The starting design is a 113-residue nanobody modelled against a cupin from Natrialba.

Target sequence: MSYRKVNYEEVDQVSSAMHVLSDPLETEQVGVTVARCDPDWKSKPHDHTDNDHEEVYVLIEGEATVVVDDDPVAMEAGDALWIPPESTRQIRNGDTESAFVLVSAPSLRDDDGDGNGDSDGDGNGSGNGDWLLSGFAG

Starting nanobody: DVQLQASGGGSVQAGGSLRLSCVASQNDFEDYSYGWYRQVPGSQRERVALIGNKKAEYAGSVEGRFTISRDNAKNSIYLQMNNLKPEDSAVYYCRASLVNIYWGQGTQVTVSS

Here is the predicted structure of the unmutated complex.
């Protein structure tokens, strides 16, 4: 098997909007989800501090606001927003339907990734992200 | 973030049954998609069963023998495995996903002929 293909409309939704593509695609590290957002829909605010994942939100249809650490960021179709693991984020849809592609992956760099392992005072927090990235040369 | 604790593995003879359980630690349990995956040494993890809001999906090799279910009141996902075969022997992992992917620790299932 050299590839997998799925249409998000074939994937059952969760969270009232989310079609999780990573499941049928069987990805190991990359999370990919299509969110089709009804008018006035809001995601739950959350962060990813515990698993140290970065995210990119790409708005592909319509308009929406993404609130990052209480800062409202206006989005129109074509915009992409990078969100670090520690930031709280929430999608706030407007009065028309919108659609996002949401992408996540483990961060390649943490606080002890600058080439000096001796200065790491807390090794436990970076262990999960490091083992997930050991297969990438990039 | 989601922390997952899998249990229920063990040894059983072919034709027997086991039920795996996975308890999620978060209070927003119902917002996630869940699945069971399995891995034998030297192979990649393979999908066994998935469950979203309404619909379950199964790998062809287990369809008709395995049933995935979720209990939102107990923050738990289950895999009922019936008519087990030696080729079902593997480490089984539960997984939660929304945008990020979260893995539980594995539980060993061994089916002897």
């Amino acid at each position: 098997m050299s590839y997998r293909k799925v249409n998000y409309e074939e994937v059952d939704q969760v969270s009232s909007a989310m079609h999780v593509l990573s499941d049928p695609l069987e990805t190991e590290q990359v999370g990919v989800t299509v969110a089709r957002c009804d008018p006035d829909w809001k995601s739950k605010p959350h962060d990813h501090t515990d698993n140290d994942h970065e995210e990119v939100y790409v708005l592909i249809e319509g308009e929406a606001t993404v609130v990052v650490d209480d800062d409202p960021v206006a989005m129109e179709a074509g915009d992409a927003l990078w969100i670090p693991p520690e930031s709280t984020r929430q999608i706030r849809n407007g009065d028309t339907e919108s659609a996002f592609v949401l992408v996540s992956a483990p961060s390649l760099r943490d606080d002890d990734g600058d080439g000096n392992g001796d200065s790491d005072g807390d090794g436990n927090g970076s262990g999960n992200g490091d083992w997930l990235l050991s297969g990438f040369a990039g | 973030d989601v922390q997952l604790q899998a249990s229920g593995g063990g040894s059983v003879q072919a034709g027997g049954s086991l039920r795996l359980s996975c308890v999620a630690s978060q209070n927003d349990f119902e917002d996630y998609s869940y699945g069971w995956y399995r891995q034998v040494p030297g192979s990649q993890r393979e999908r066994v069963a998935l469950i979203g809001n309404k619909k379950a999906e199964y790998a062809g090799s287990v369809e008709g023998r395995f049933t995935i279910s979720r209990d939102n009141a107990k923050n738990s996902i289950y895999l009922q495995m019936n008519n087990l075969k030696p080729e079902d022997s593997a480490v089984y992992y539960c997984r939660a996903s929304l945008v990020n992917i979260y893995w539980g620790q594995g539980t060993q299932v061994t089916v002897s002929s």

Every structure and outcome described here is computed rather than measured. The nanobody lays its CDR3 loop across the target's strands and reaches a helix carrying target D23. CDR2 meets target D12, CDR1 forms a salt bridge with target K44, and the framework forms another with target E26.

## Mutant 1: N100P and I101N

Binder N100 hydrogen-bonds to target H48, H53 and S104, while binder I101 rests on target S22. Owing to N100P and I101N, the complex is predicted to weaken greatly. No reliable pose emerges; proline may distort the loop, or asparagine may sacrifice nonpolar packing.

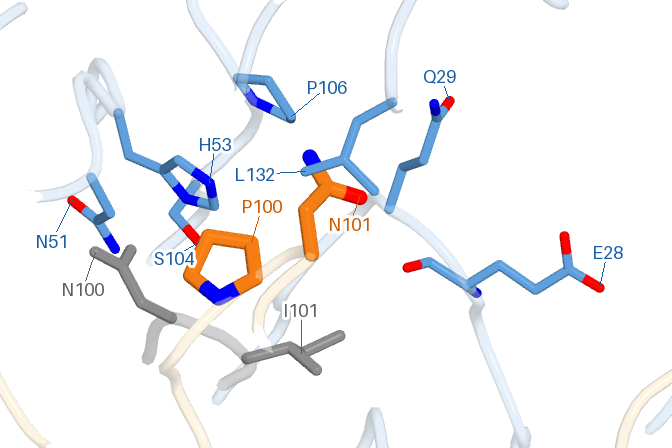
N100P and I101N overlaid on the earlier pose near target Q29 and H53, with old side chains gray, new ones orange and target residues blue. Only one of the repeated predictions is pictured each time, with dashes for its possible hydrogen bonds; the text follows the consensus of the predictions, so the two can differ.

## Mutant 2: D28L and V99S

Binder D28 grazes target K44, and binder V99 lies against target L102. Introduced together, D28L and V99S are a setback for predicted binding. The pose is uncertain. Serine may be too small and polar for that spot, though neither substitution is tested alone.

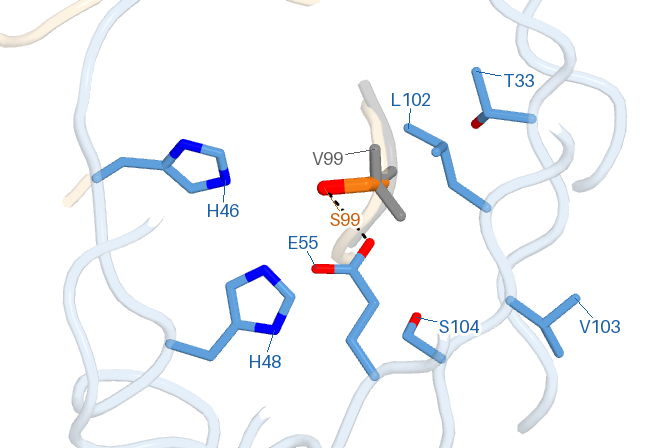
V99S near target L102 and S104.

## Mutant 3: S97K

In CDR3, S97 hydrogen-bonds to target D23. Within the binder, S97K sharply decreases predicted affinity. The model finds no convincing placement. Although lysine complements aspartate's charge, it may be too long to fit.

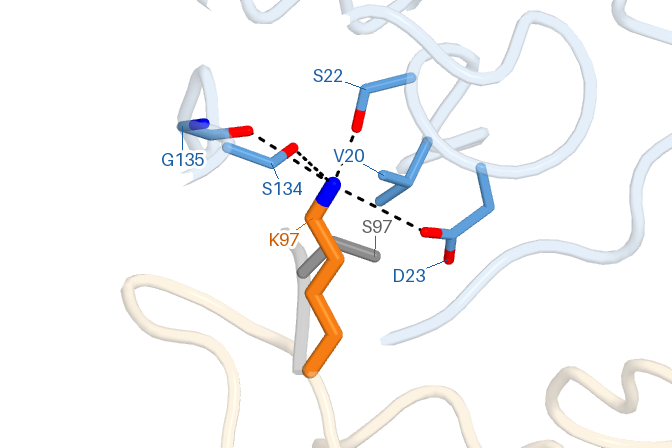
S97K near target S22 and D23.

## Mutant 4: D28K and S33Q

In CDR1, D28 skims target K44, while S33 touches target V20 and hydrogen-bonds to target D23. With D28K and S33Q, the modelled complex stays about as strong as before.

Binder K28 finds no steady partner, while Q33 keeps serine's contacts and bonds to the backbone of target V20. Losses elsewhere, including the salt bridge to target E26, may offset the gains. The starting design remains the running best.

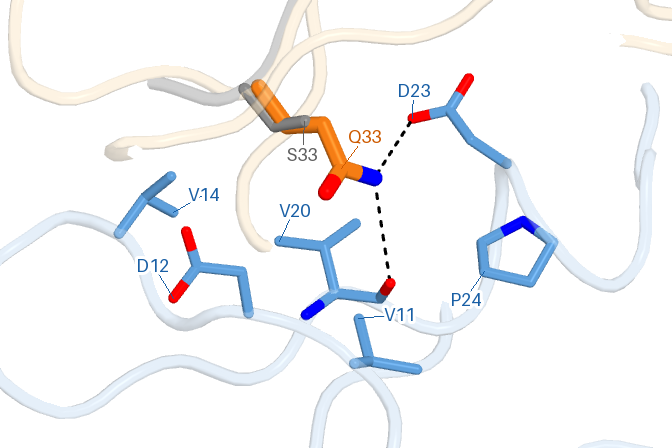
S33Q near target V20 and D23.

## Mutant 5: Y32Q and K54Y

Binder Y32 brushes target V14, and binder K54 makes a backbone hydrogen bond with target D12. Introduced into this binder, Y32Q and K54Y are expected to hinder binding. The pose is unresolved, but removing a positive charge near an aspartate may contribute.

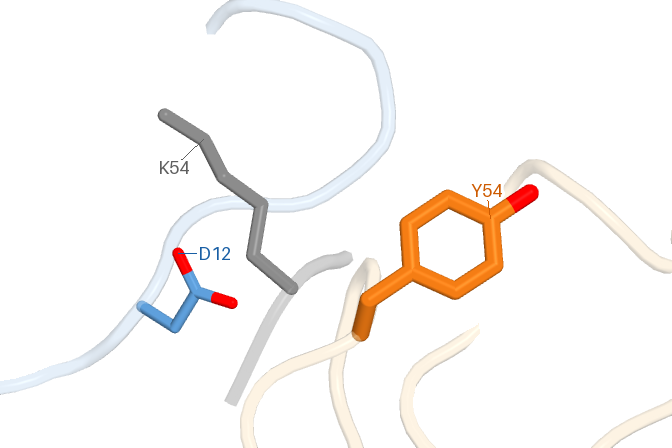
K54Y overlaid on the earlier pose beside target D12.

## Mutant 6: L98Y

In CDR3, L98 leans on target M18, and its backbone bonds to target T33. The L98Y change decreases computed affinity. No dependable pose results; perhaps the rigid ring fits less well than leucine.

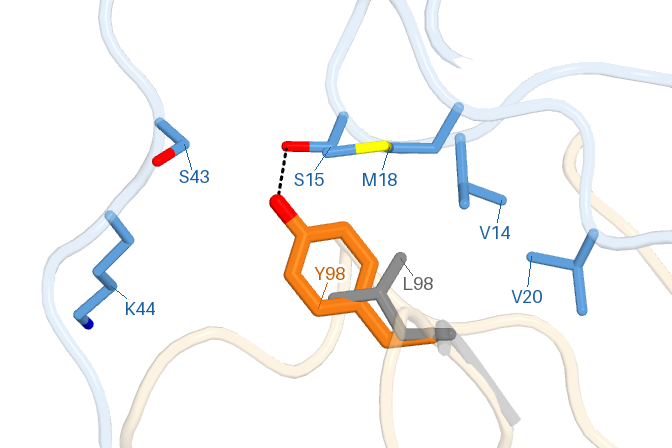
L98Y near target M18 and V20.

## Mutant 7: I101F

Binder I101 sits against the target's helix at S22. Owing to I101F, the complex is predicted to strengthen. Phenylalanine keeps that contact and extends to target E28, Q29 and G31. Its broad ring probably covers this surface more fully, outweighing lost hydrogen bonds from binder S33 and N100. This mutant becomes the running best.

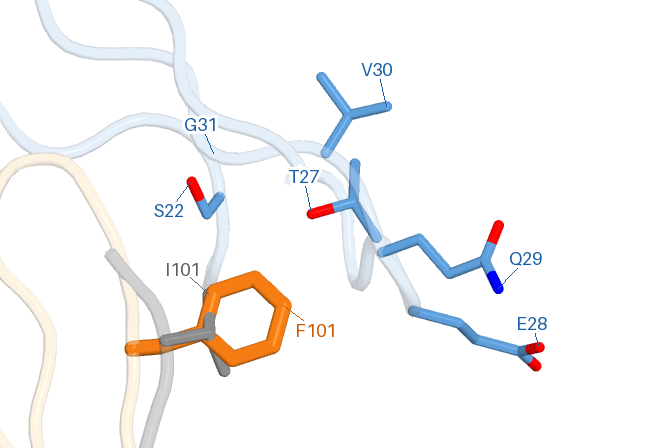
I101F among target S22, E28, Q29 and G31.

## Mutant 8: L98D

Binder L98 still contacts target M18. Introduced into the running best, L98D is a setback for predicted binding. The backbone bond to target T33 survives, but the methionine contact disappears, suggesting that a short, charged side chain cannot replace leucine's hydrophobic packing.

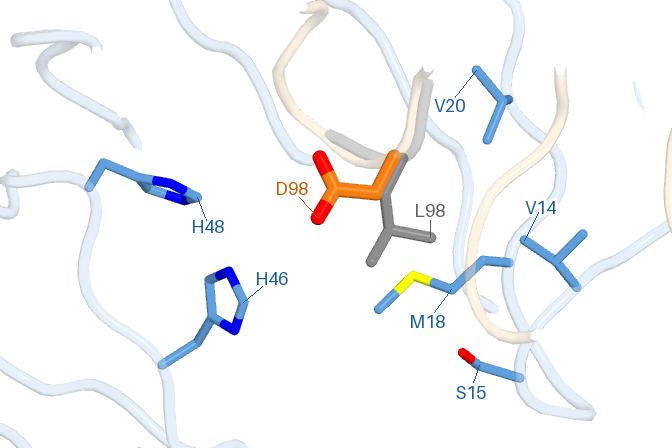
L98D near target V14 and M18.

## Mutant 9: S33L

Binder S33 now touches target V14 and V20. The S33L change leaves predicted affinity essentially unaltered. Leucine meets target V20 and D23, while binder R47 trades its salt bridge for bonds to the target's backbone. The position seems tolerant, but the substitution is not kept.

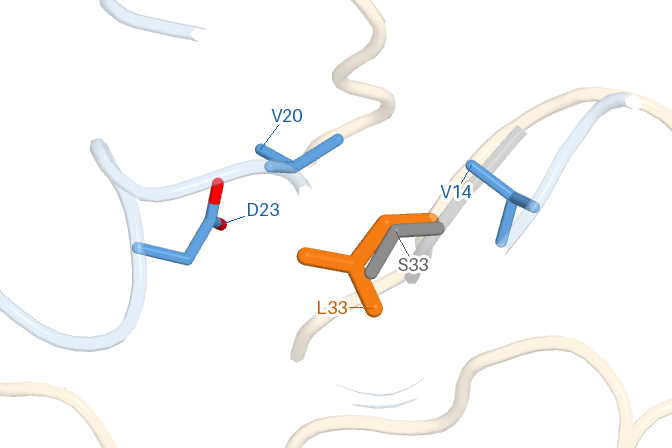
S33L near target V14, V20 and D23.

## Mutant 10: F101N

Binder F101 covers target S22, E28, Q29 and G31. Owing to F101N, the modelled complex weakens greatly. It has no trustworthy pose, plausibly because a small amide cannot supply the ring's packing surface.

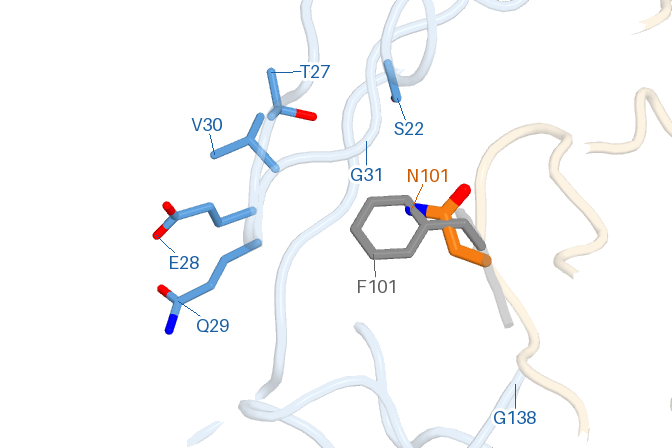
F101N near target S22 and Q29.

## Mutant 11: L98Y and V99F

Binder L98 touches target M18, and binder V99 contacts target E55, L102 and S104. Introduced together, L98Y and V99F are a major setback for predicted binding.

Tyrosine reaches target V14, S15 and M18, while phenylalanine leaves valine's partners for target M18 and H46. The rings may be too bulky to seat the loop as before, and CDR1 loses packing too.

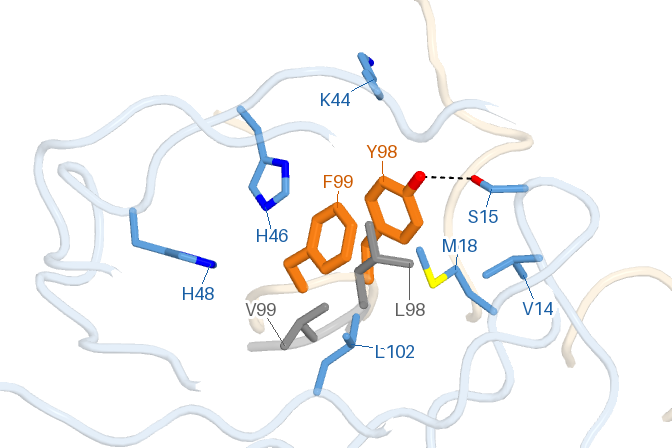
L98Y and V99F near target S15, M18 and H46.

## Mutant 12: S97L

Binder S97 offers a hydrogen bond to target D23. Within the binder, S97L greatly decreases expected affinity. No clear pose emerges. Taken with S97K, this suggests that the site needs a small polar side chain.

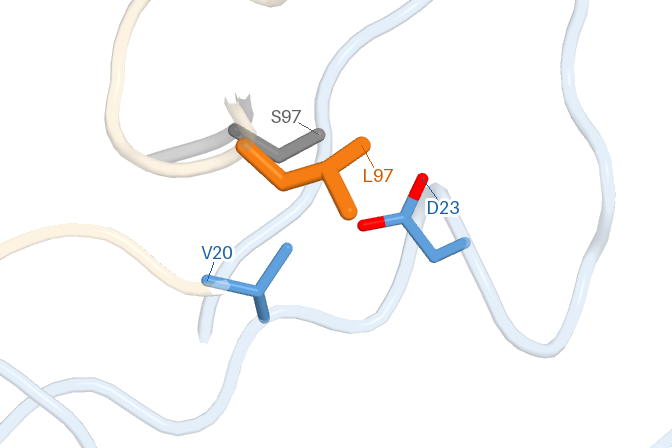
S97L overlaid on the earlier pose near target V20 and D23.

## Mutant 13: N100R

Binder N100 now bonds to target H48 and N51 and touches target H53. Owing to N100R, the complex is predicted to weaken severely. Its arrangement is uncertain, but arginine may crowd the target's histidines.

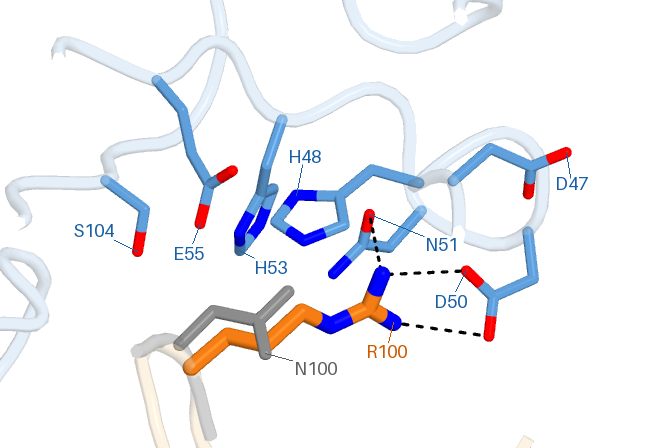
N100R near target H48, N51 and H53.

## Mutant 14: F101N and Y102N

Binder F101 lies over the patch around target Q29, and binder Y102 rests on target N51. Introduced together, F101N and Y102N are a large setback for computed binding. No reliable pose remains. Losing phenylalanine may suffice to explain this, as F101N alone suggests.

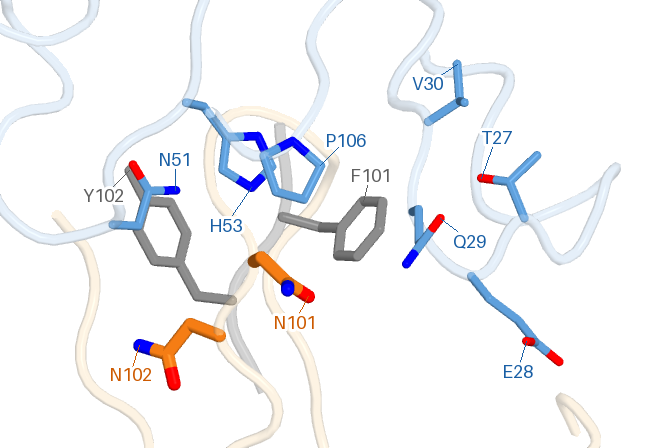
F101N and Y102N overlaid on the earlier pose near target Q29 and N51.

## Mutant 15: V99I and N100G

Binder V99 contacts target E55, L102 and S104, while binder N100 engages target H48, N51 and H53. Within the binder, V99I and N100G together increase predicted affinity.

Isoleucine nestles against target E55, Y57, L102 and V103, whereas glycine makes only glancing contact. The extra carbon may improve packing while glycine lets the loop settle, but their contributions cannot be separated. Both join I101F in the running best.

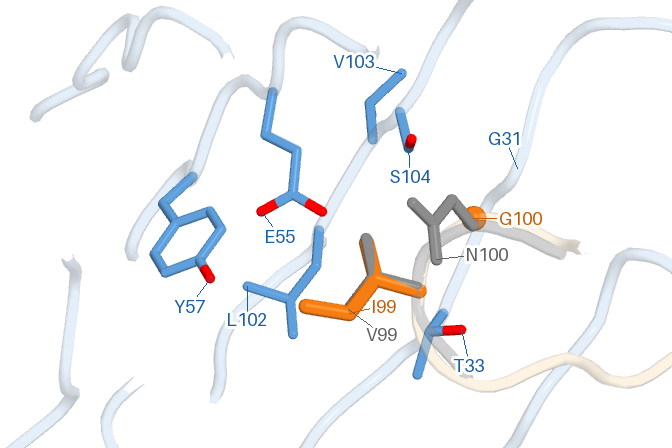
V99I and N100G near target E55, Y57, L102 and V103.

## Mutant 16: R95I

Binder R95 forms a salt bridge with target D23 and bonds to the backbone of target S22 and T27. Owing to R95I, the modelled complex weakens drastically. No convincing pose is found, probably because isoleucine can make none of these polar interactions.

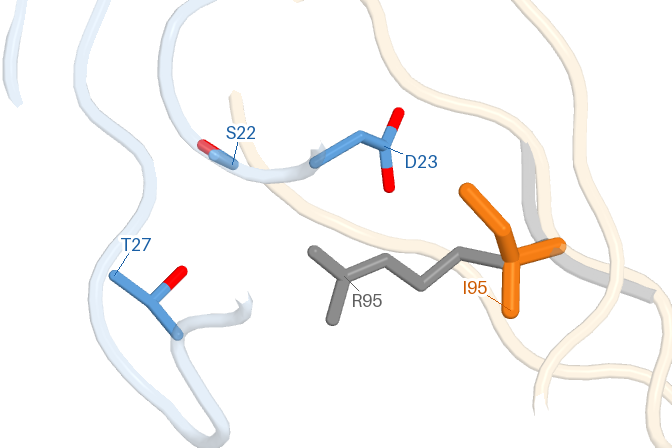
R95I overlaid on the earlier pose near target S22, D23 and T27.

## Mutant 17: I99V and F101D

Binder I99 sits against the strands around target L102, and binder F101 touches the patch containing target E28. Introduced together, I99V and F101D are a severe setback for predicted binding. The pose is unresolved. Aspartate is the likelier cause, since it removes the ring and may repel target E28.

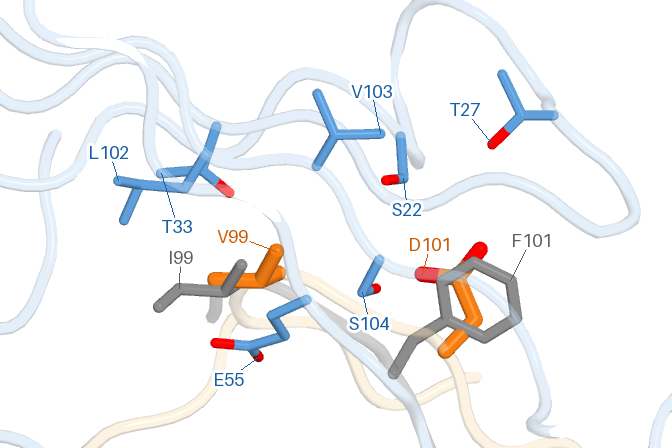
I99V and F101D near target S22, E55 and L102.

## Mutant 18: D31E and G52Y

Binder D31 pairs with target K44, while G52 in CDR2 lightly touches target D12 and V14. Within the binder, D31E and G52Y sharply decrease predicted affinity.

Glutamate preserves the salt bridge, and tyrosine meets target V11 and D12. However, binder N53 loses its backbone bond to target D12, and binder L50 leaves target P24. The added bulk may displace CDR2, though neither substitution is isolated.

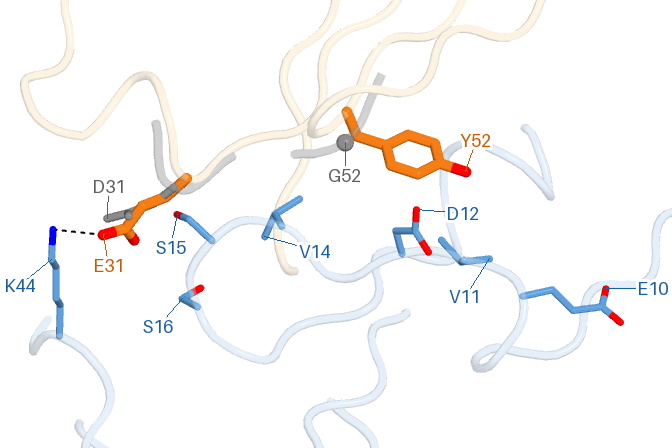
D31E and G52Y near target V11, D12 and K44.

## What this target wants

The overall best is mutant 15, carrying V99I, N100G and I101F. It is predicted to bind far better than the start, with moderate confidence in its modelled interface.

Final nanobody: DVQLQASGGGSVQAGGSLRLSCVASQNDFEDYSYGWYRQVPGSQRERVALIGNKKAEYAGSVEGRFTISRDNAKNSIYLQMNNLKPEDSAVYYCRASLIGFYWGQGTQVTVSS

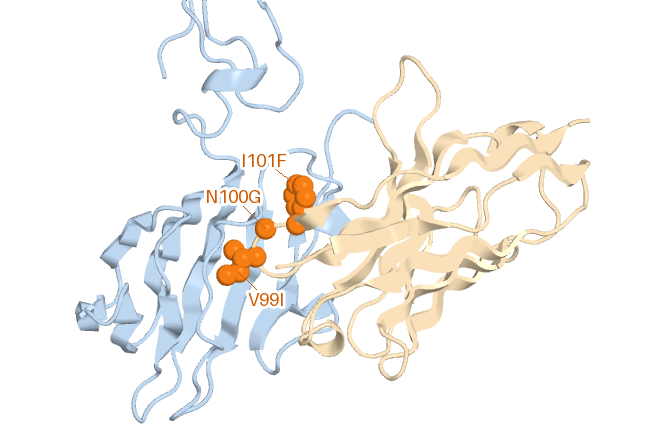
The final complex, with the target pale blue, the binder pale orange and the substitutions V99I, N100G and I101F as orange spheres.

The predictions favor an interface carried by CDR3. On its polar side, they favor arginine at binder position 95 and a small hydrogen-bonding serine at 97, both engaging target D23. For packing, they favor leucine at 98 against target M18, isoleucine at 99 paired with glycine at 100 against the target's strands, and phenylalanine at 101 over target S22, E28, Q29 and G31. CDR2's backbone bonds to target D12 appear worth preserving, while binder position 33 tolerates some variety.

The predictions argue against removing the binder's arginine at 95, enlarging 97 or 100, placing tyrosine or aspartate at 98, or putting a small polar residue at 101. Serine or phenylalanine at 99 and tyrosine at 52 also look unfavorable, although that evidence comes only from paired substitutions.